Refining a minibinder against a glycerophosphodiester phosphodiesterase

The target is a glycerophosphodiester phosphodiesterase from Bacteroidota. Its binding site spans helices, strands and loops, with exposed hydrophobic side chains set among charged and polar ones.

Target sequence: MKRVLLTLVFGILLSSCNMNQPLVIGHRGAMGHETENTLASVQKAMDLGVDMIEIDVFKIQSGEIVVFHDETVDRLTNGPGKIEEYNIFDLSRLIVNGGHKIPMLQDVLKLIDNKVALNIELKGEDTADKVNHIMNYYIEKQGWSPENFIISSFKWDELREMRKLNPNVQIAVLTEENPVDAIPVAKELNAVAINPYFKNLDLETANKIREAGLKIYVWTVNEDFDIDAMKRIGVDGIITNYPERLQ

The starting binder has 71 residues and three helices: MFQLDDDDDLTRRAKYRRYLRAAWKLARGDLDDDSEEDYAALLRGYGGDEEALEELLEMIKDNPEVIFAPD

Modelled complex:
Amino acid sequence: MKRVLLTLVFGILLSSCNMNQPLVIGHRGAMGHETENTLASVQKAMDLGVDMIEIDVFKIQSGEIVVFHDETVDRLTNGPGKIEEYNIFDLSRLIVNGGHKIPMLQDVLKLIDNKVALNIELKGEDTADKVNHIMNYYIEKQGWSPENFIISSFKWDELREMRKLNPNVQIAVLTEENPVDAIPVAKELNAVAINPYFKNLDLETANKIREAGLKIYVWTVNEDFDIDAMKRIGVDGIITNYPERLQ
Amino acid sequence: MFQLDDDDDLTRRAKYRRYLRAAWKLARGDLDDDSEEDYAALLRGYGGDEEALEELLEMIKDNPEVIFAPD
Repeated sequence: MKRVLLTLVFGILLSSCNMNQPLVIGHRGAMGHETENTLASVQKAMDLGVDMIEIDVFKIQSGEIVVFHDETVDRLTNGPGKIEEYNIFDLSRLIVNGGHKIPMLQDVLKLIDNKVALNIELKGEDTADKVNHIMNYYIEKQGWSPENFIISSFKWDELREMRKLNPNVQIAVLTEENPVDAIPVAKELNAVAINPYFKNLDLETANKIREAGLKIYVWTVNEDFDIDAMKRIGVDGIITNYPERLQ
Repeated sequence: MFQLDDDDDLTRRAKYRRYLRAAWKLARGDLDDDSEEDYAALLRGYGGDEEALEELLEMIKDNPEVIFAPD
């Protein structure tokens, strides 16, 4: 009796610890450790054992999908100007801080090789068509699971275009405003999640999102105090620069 | 900056796609009778900078089918 009771209590504690842990989502890879949105940052996130990696994409002037966050290249590269005005022939000459190259989306997909889920943020204009084509190539030809893709954006019309092109892909709705205001568009899109700014999320708004049948992936939560607060709210995932802090 | 040719019948996007198709063929090693002209045209676009051309070829060599996706 004592050994059986101790075993049950120990099993319950282990299950409780595991059942309520949010997904660990690496922001622009692991940008707290390696230059954001580079292959090095993506590899670092994988080495840290994340559940999912988040990256940002633009369609450049010549039509390729590249992995980058800012509208301009000036902060992170040796060149100036708007990334959407670059062609691939000039973009291939840019050097990212730390000696890195701007990846094509395909470079990130090859590196991850279906081992970790990927959240692709449609950061720029008119990305949905080419992102959908690339994603489907890797699903059909390179062994990727459709379940390992999520498409997200603050540009809700880009998400509407993605849903028009792909009725099955997982969509997450990004918002910096009141998270409840994203529920109607999330339902319109048959989205899986809302990705709110963590400072605009409290228990009341989180409950409204969950009552709507939506998951919550908060961004960008780096400090231990804020990580603990989001865990107490019961969010489904935390997008962070420092994946190791979620342990 | 990469120098586009003066073909008035093509949009900027179409000119880049033509050069990209040529570069992709070279990067794969799928050489044909046009390959010497394609290399020369790409090199002229780079103002004779062979290192820049090789960086492009290295960047695209492993992404064959997606280069020709519809816009």

All structures and binding outcomes here are predictions, with no experimental measurement behind them. Each candidate is made from, and compared with, the best design so far, called the incumbent. Residues belong to the binder unless assigned to the target.

The first candidate changes Y to F at position 46, in helix 2, and is predicted to be tolerated. Removing the hydroxyl costs a hydrogen bond to the backbone of target F89, but the ring still lies against that residue and now reaches target R93, perhaps compensating. The starting design remains the incumbent.

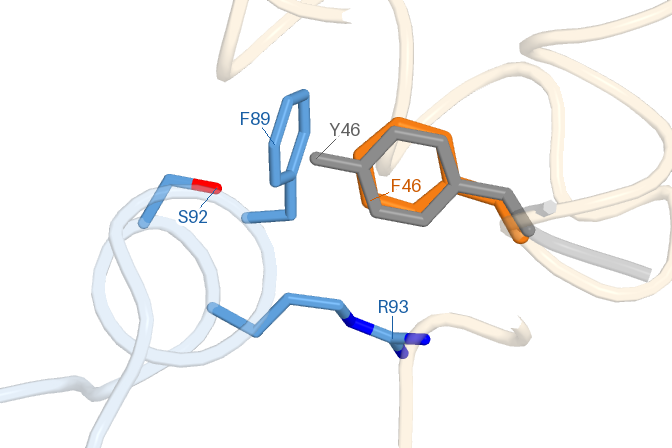
Y to F at position 46 near target F89, S92 and R93, with the old side chain gray, the new one orange and target residues blue. In every panel, a dashed line is a polar contact in that particular model; the text goes by what most predictions agree on, which may be fewer bonds.

Pairing L to F at position 42 with L to N at position 56 scores far below the incumbent. L42 only grazed target F89, whereas L56, in helix 3, covered target I88 and F89. No reliable pose emerges. A polar amide may suit that hydrophobic patch poorly, though either mutation could be responsible.

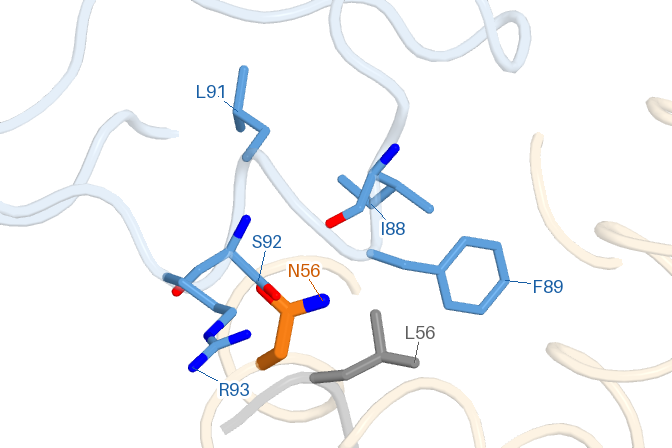
L to N at position 56, overlaid on the earlier pose, near target I88, F89 and S92.

L to Y at position 42, together with D to E at position 62, is predicted to be very damaging. The original residues only brushed target F89 and K110, respectively, and the candidate cannot be placed with confidence. A ring at position 42 may be too bulky, but neither aromatic is tested alone.

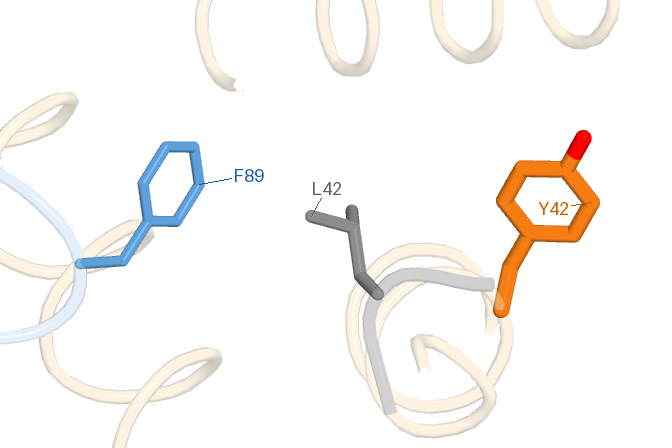
L to Y at position 42, overlaid on the earlier pose, beside target F89.

With D to G at loop position 49, the design is predicted to bind more weakly. Glycine gives up the salt bridge to target R93. E55 pairs with that arginine instead, apparently without making up the loss.

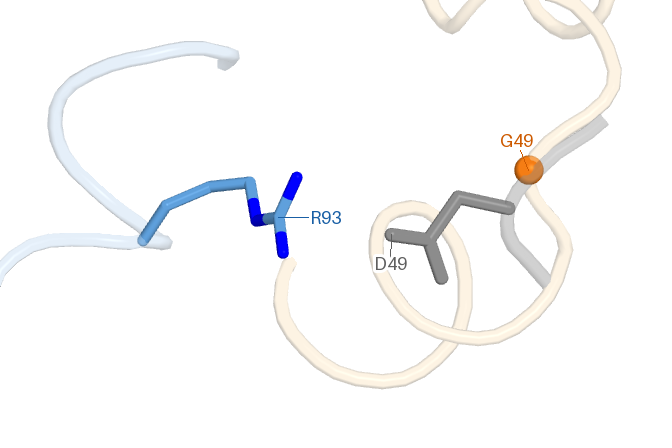
D to G at position 49, beside target R93.

For A to M at position 22, in helix 1, the predicted effect is positive, and this candidate becomes the incumbent. Neither side chain holds a lasting contact with the target, so direct contacts do not explain the gain. Elsewhere, R13 no longer lies close to the like-charged target K59.

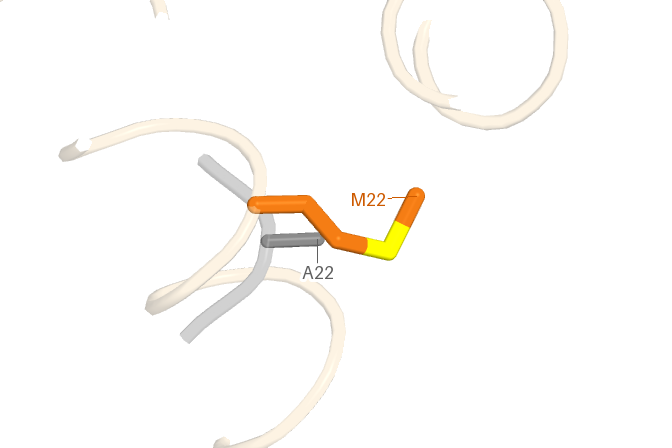
A to M at position 22, with no target residue near enough to draw.

Changing F to E at loop position 2 is predicted to be severely damaging. F2 rested against target F89 and made a backbone hydrogen bond to target D90; the candidate has no dependable pose. A carboxylate probably fits badly between an aromatic ring and another acid.

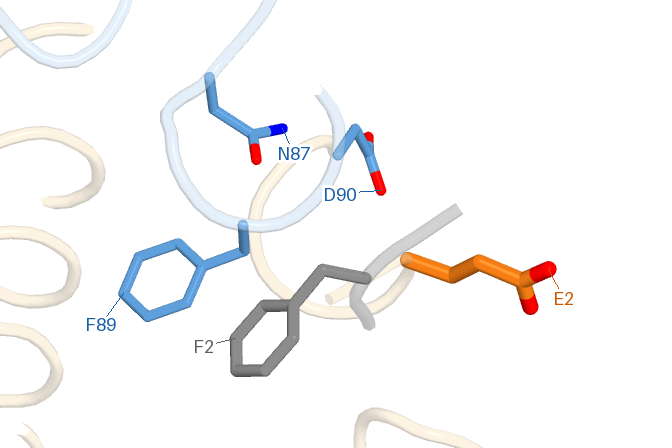
F to E at position 2, overlaid on the earlier pose, near target N87, F89 and D90.

Y to F at position 46 returns, now alongside M22, and scores far below the incumbent. Again the ring trades its hydrogen bond to the backbone of target F89 for contact with target R93. That exchange was tolerated earlier, so these contacts cannot account for the difference.

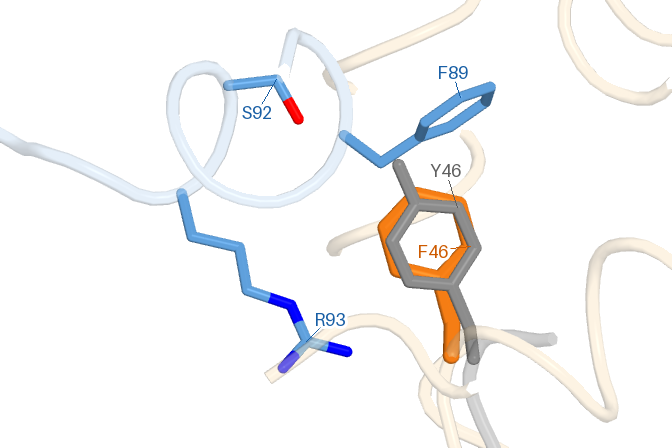
Y to F at position 46, near target F89, S92 and R93.

P to G at position 70 leaves predicted binding essentially unchanged and is not kept. The proline had no stable partner, and the more flexible glycine merely skims target K130.

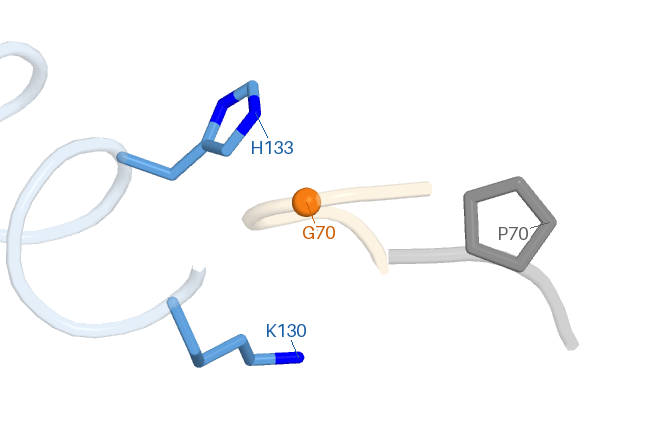
P to G at position 70 near target K130 and H133, with the old binder overlaid on the new pose.

A candidate with Y to L at position 19, in helix 1, is predicted to bind more weakly. Both residues touch target F89, which suggests that a broad aromatic ring complements it better than a branched aliphatic chain.

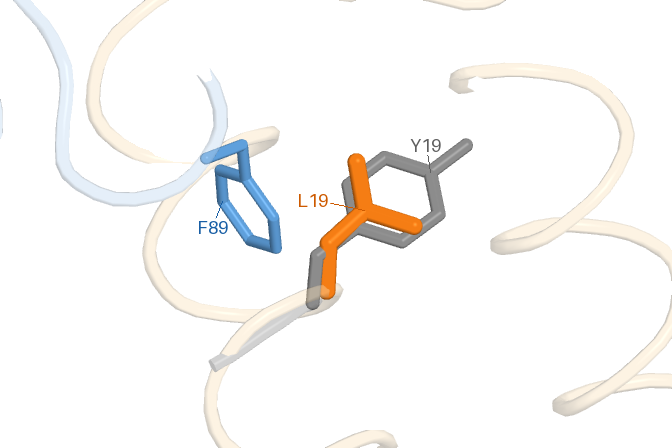
Y to L at position 19, beside target F89.

For F to Q at position 68, in the C-terminal loop, the predicted effect is strongly negative. Glancing contacts with target Q106 and H133 give way to equally faint ones with target H133 and Y137, which explains little. The ring might help shape the binder's own loop.

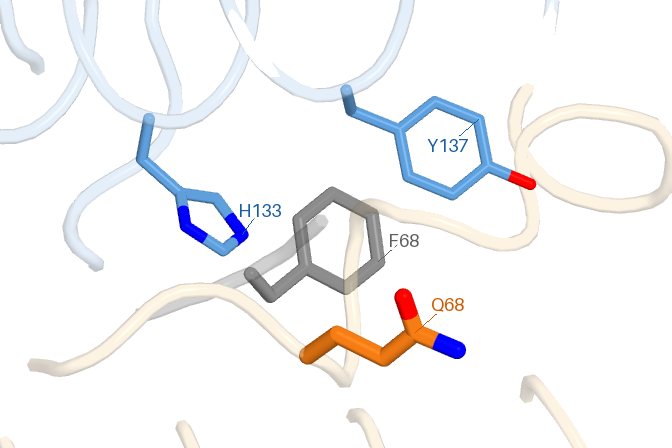
F to Q at position 68 near target H133 and Y137, with the old binder overlaid on the new pose.

Combining L to F at position 56 with N to W at position 63 is predicted to be advantageous, and both are carried forward. F56 keeps the contacts with target I88 and F89 and adds target S92. W63 retains target M104 and Q106, reaches target I88, and hydrogen-bonds to target D107 in place of K110. The larger rings plausibly bury more hydrophobic surface, although their contributions cannot be separated. Meanwhile, Y46 loses its hydrogen bond to the target backbone.

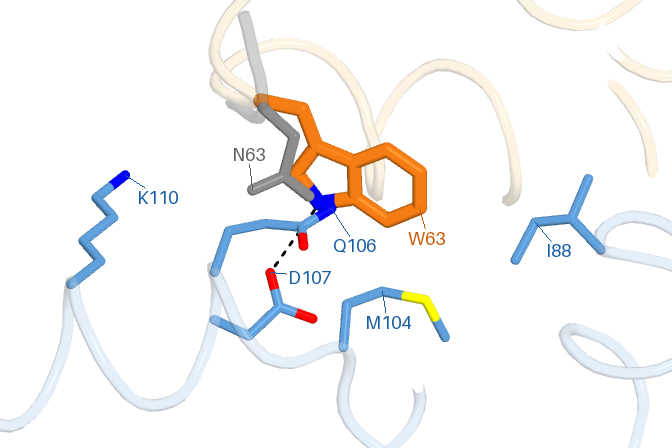
N to W at position 63, among target I88, M104, Q106, D107 and K110.

Next, I to E at loop position 67 scores below the new incumbent. Isoleucine leaned on target Q106. Glutamate hydrogen-bonds to it and touches target M104, but also sits against target E64, where repulsion between the acids may outweigh those gains.

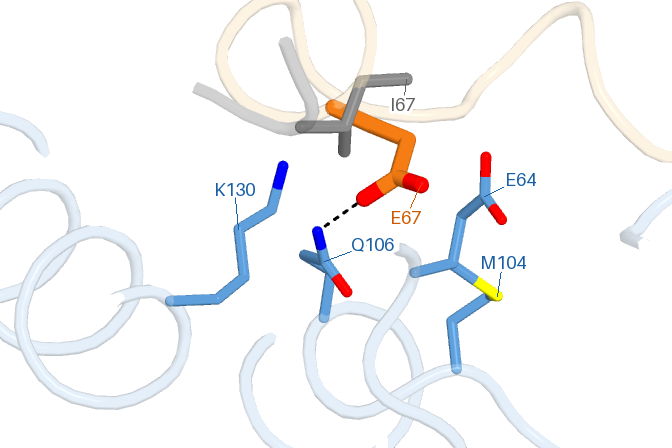
I to E at position 67, near target E64, M104 and Q106.

Another candidate carries M to R at position 1, R to D at position 12, Y to F at position 46 and P to G at position 70. It is predicted to bind more tightly and becomes the incumbent. Positions 1 and 12 stay at the fringe, by target D90 and Q61. F46 still meets target F89, and this time there is no hydrogen bond to forfeit. Position 70 loses a backbone hydrogen bond to target H133, while D71 gains one to target D129. No single mutation can take the credit.

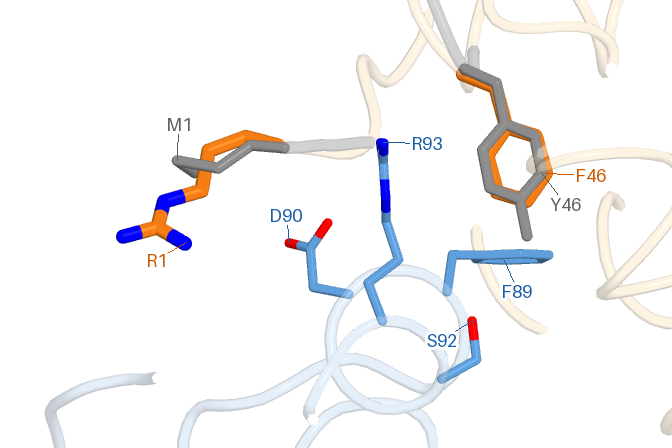
Y to F at position 46 and M to R at position 1, near target F89, D90 and R93.

The predicted effect of R to Y at position 17, V to M at position 66, F to W at position 68 and D to Y at position 71, taken together, is negative. Y17 removes a like charge near target K130, M66 exchanges target H133 for Q106 and Y138, and position 68 stays clear of the target. However, backbone hydrogen bonds from positions 71 and 67 to target D129 and K130 disappear, possibly loosening the tail.

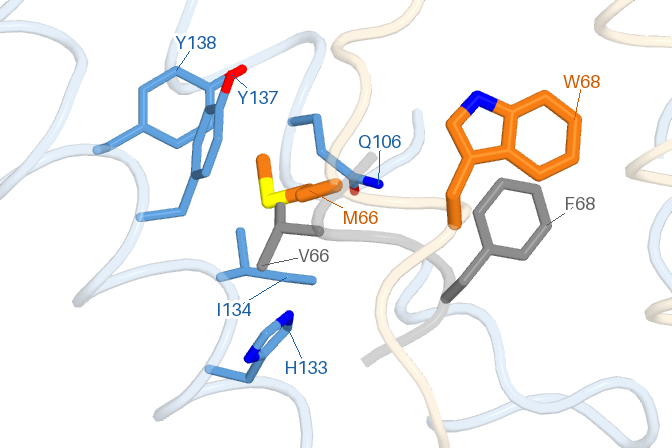
V to M at position 66 and F to W at position 68, near target H133, I134, Y137 and Y138.

Y to F at position 19 scores level with the incumbent, which stays. Contact with target F89 persists. Set beside the leucine result, this implies that the ring matters more than its hydroxyl.

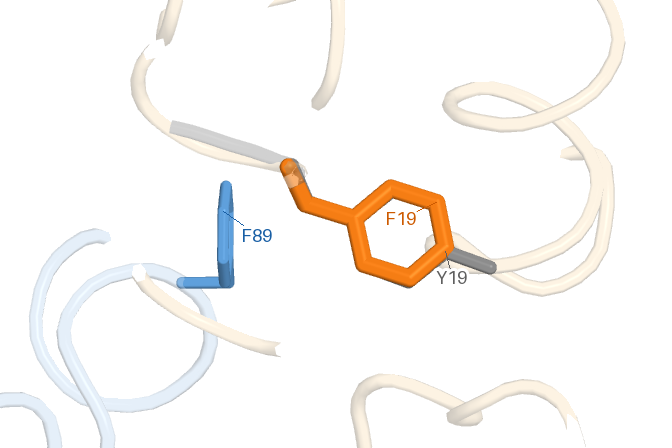
Y to F at position 19, beside target F89.

With F to Y at position 2, R to Q at position 13, F to M at position 56 and D to E at position 71, the design is predicted to bind more weakly. Y2 preserves the old contacts, and E71 swaps the backbone bond to target D129 for a salt bridge to target K130. The likelier costs are at Q13, which loses the hydrogen bond to the backbone of target Q61 and contact with target S62, and at M56, which misses target S92.

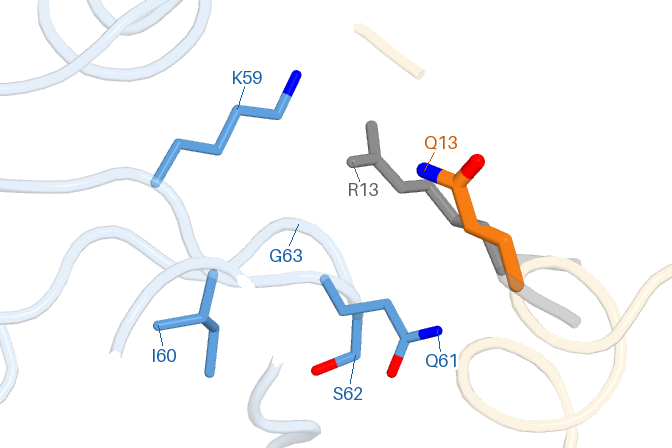
R to Q at position 13, near target K59, Q61 and S62.

A candidate combining Y to T at position 16, L to R at position 20, P to L at position 64 and V to Y at position 66 scores far below the incumbent. T16 loses the hydrogen bond to target N87, L64 leaves target Q106 and Y137, and Y66 abandons target H133, I134 and Y137 for target E64. Where L20 simply touched target E64, R20 forms a salt bridge, seemingly too little to offset these losses.

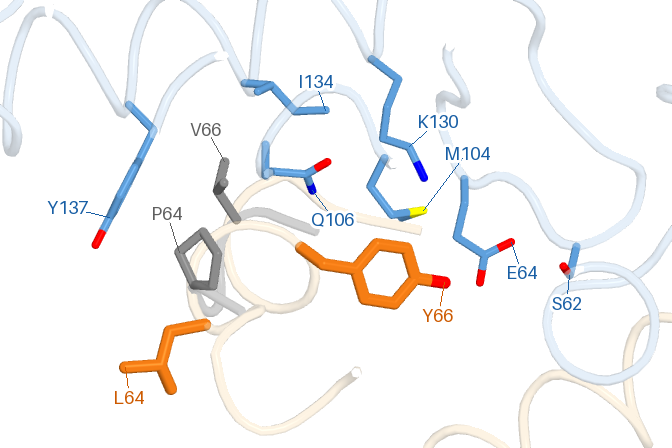
V to Y at position 66 and P to L at position 64, with target E64, Q106, I134 and Y137.

Reverting R to M at position 1 and D to R at position 12, while changing M to L at position 59 and W to A at position 63, is predicted to be neutral, so the incumbent stands. The reverted residues remain peripheral. L59 draws back from target S92, and A63 sheds tryptophan's packing and its hydrogen bond to target D107. New contacts, A52 with target R93 and an E55 salt bridge to target K101, may compensate.

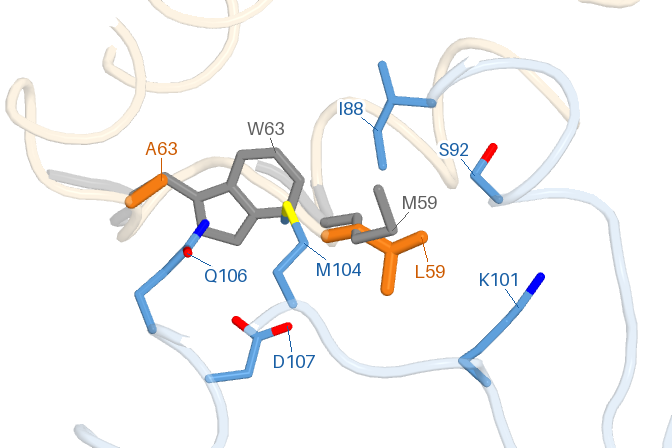
W to A at position 63 and M to L at position 59, near target I88, S92, M104, Q106 and D107.

The best design carries R1, D12, M22, F46, F56, W63 and G70. It has a confidently modelled interface and is predicted to bind far more tightly than the start.

Final sequence: RFQLDDDDDLTDRAKYRRYLRMAWKLARGDLDDDSEEDYAALLRGFGGDEEALEEFLEMIKDWPEVIFAGD

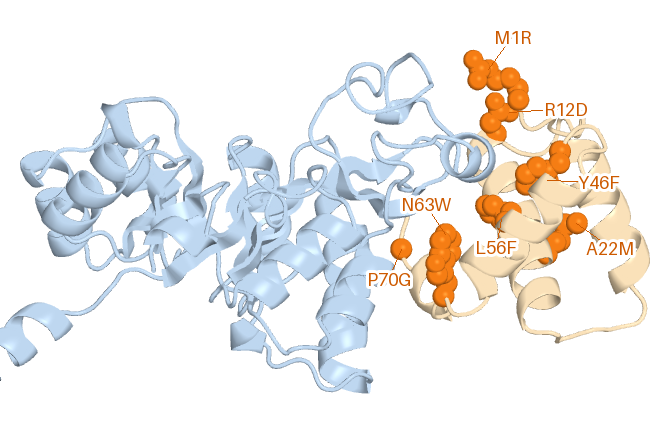
The final complex, with the target pale blue, the binder pale orange and side chains that differ from the start as orange spheres.

Against this target, the predictions favor surrounding target F89 and neighboring I88 with aromatic side chains at binder positions 2, 16, 19, 46 and 56. Tyrosine or phenylalanine serves at 19, while the choice at 46 depends on the rest of the sequence. Around this core, they favor keeping D49 for target R93 and, less certainly, R13 and Y16 for hydrogen bonds to target Q61 and N87.

In the tail, the favored design uses nonpolar P64, V66 and I67 along target Q106, H133, I134 and Y137, with backbone hydrogen bonds to target D129 and K130. W63 fits but appears replaceable, whereas M22 and F68 are favored despite little direct contact. The predictions argue against acids at positions 2 and 67 and leucine at 19 and, on the evidence of combined mutations only, against a polar residue at 56 or bulky rings at 42 and 66.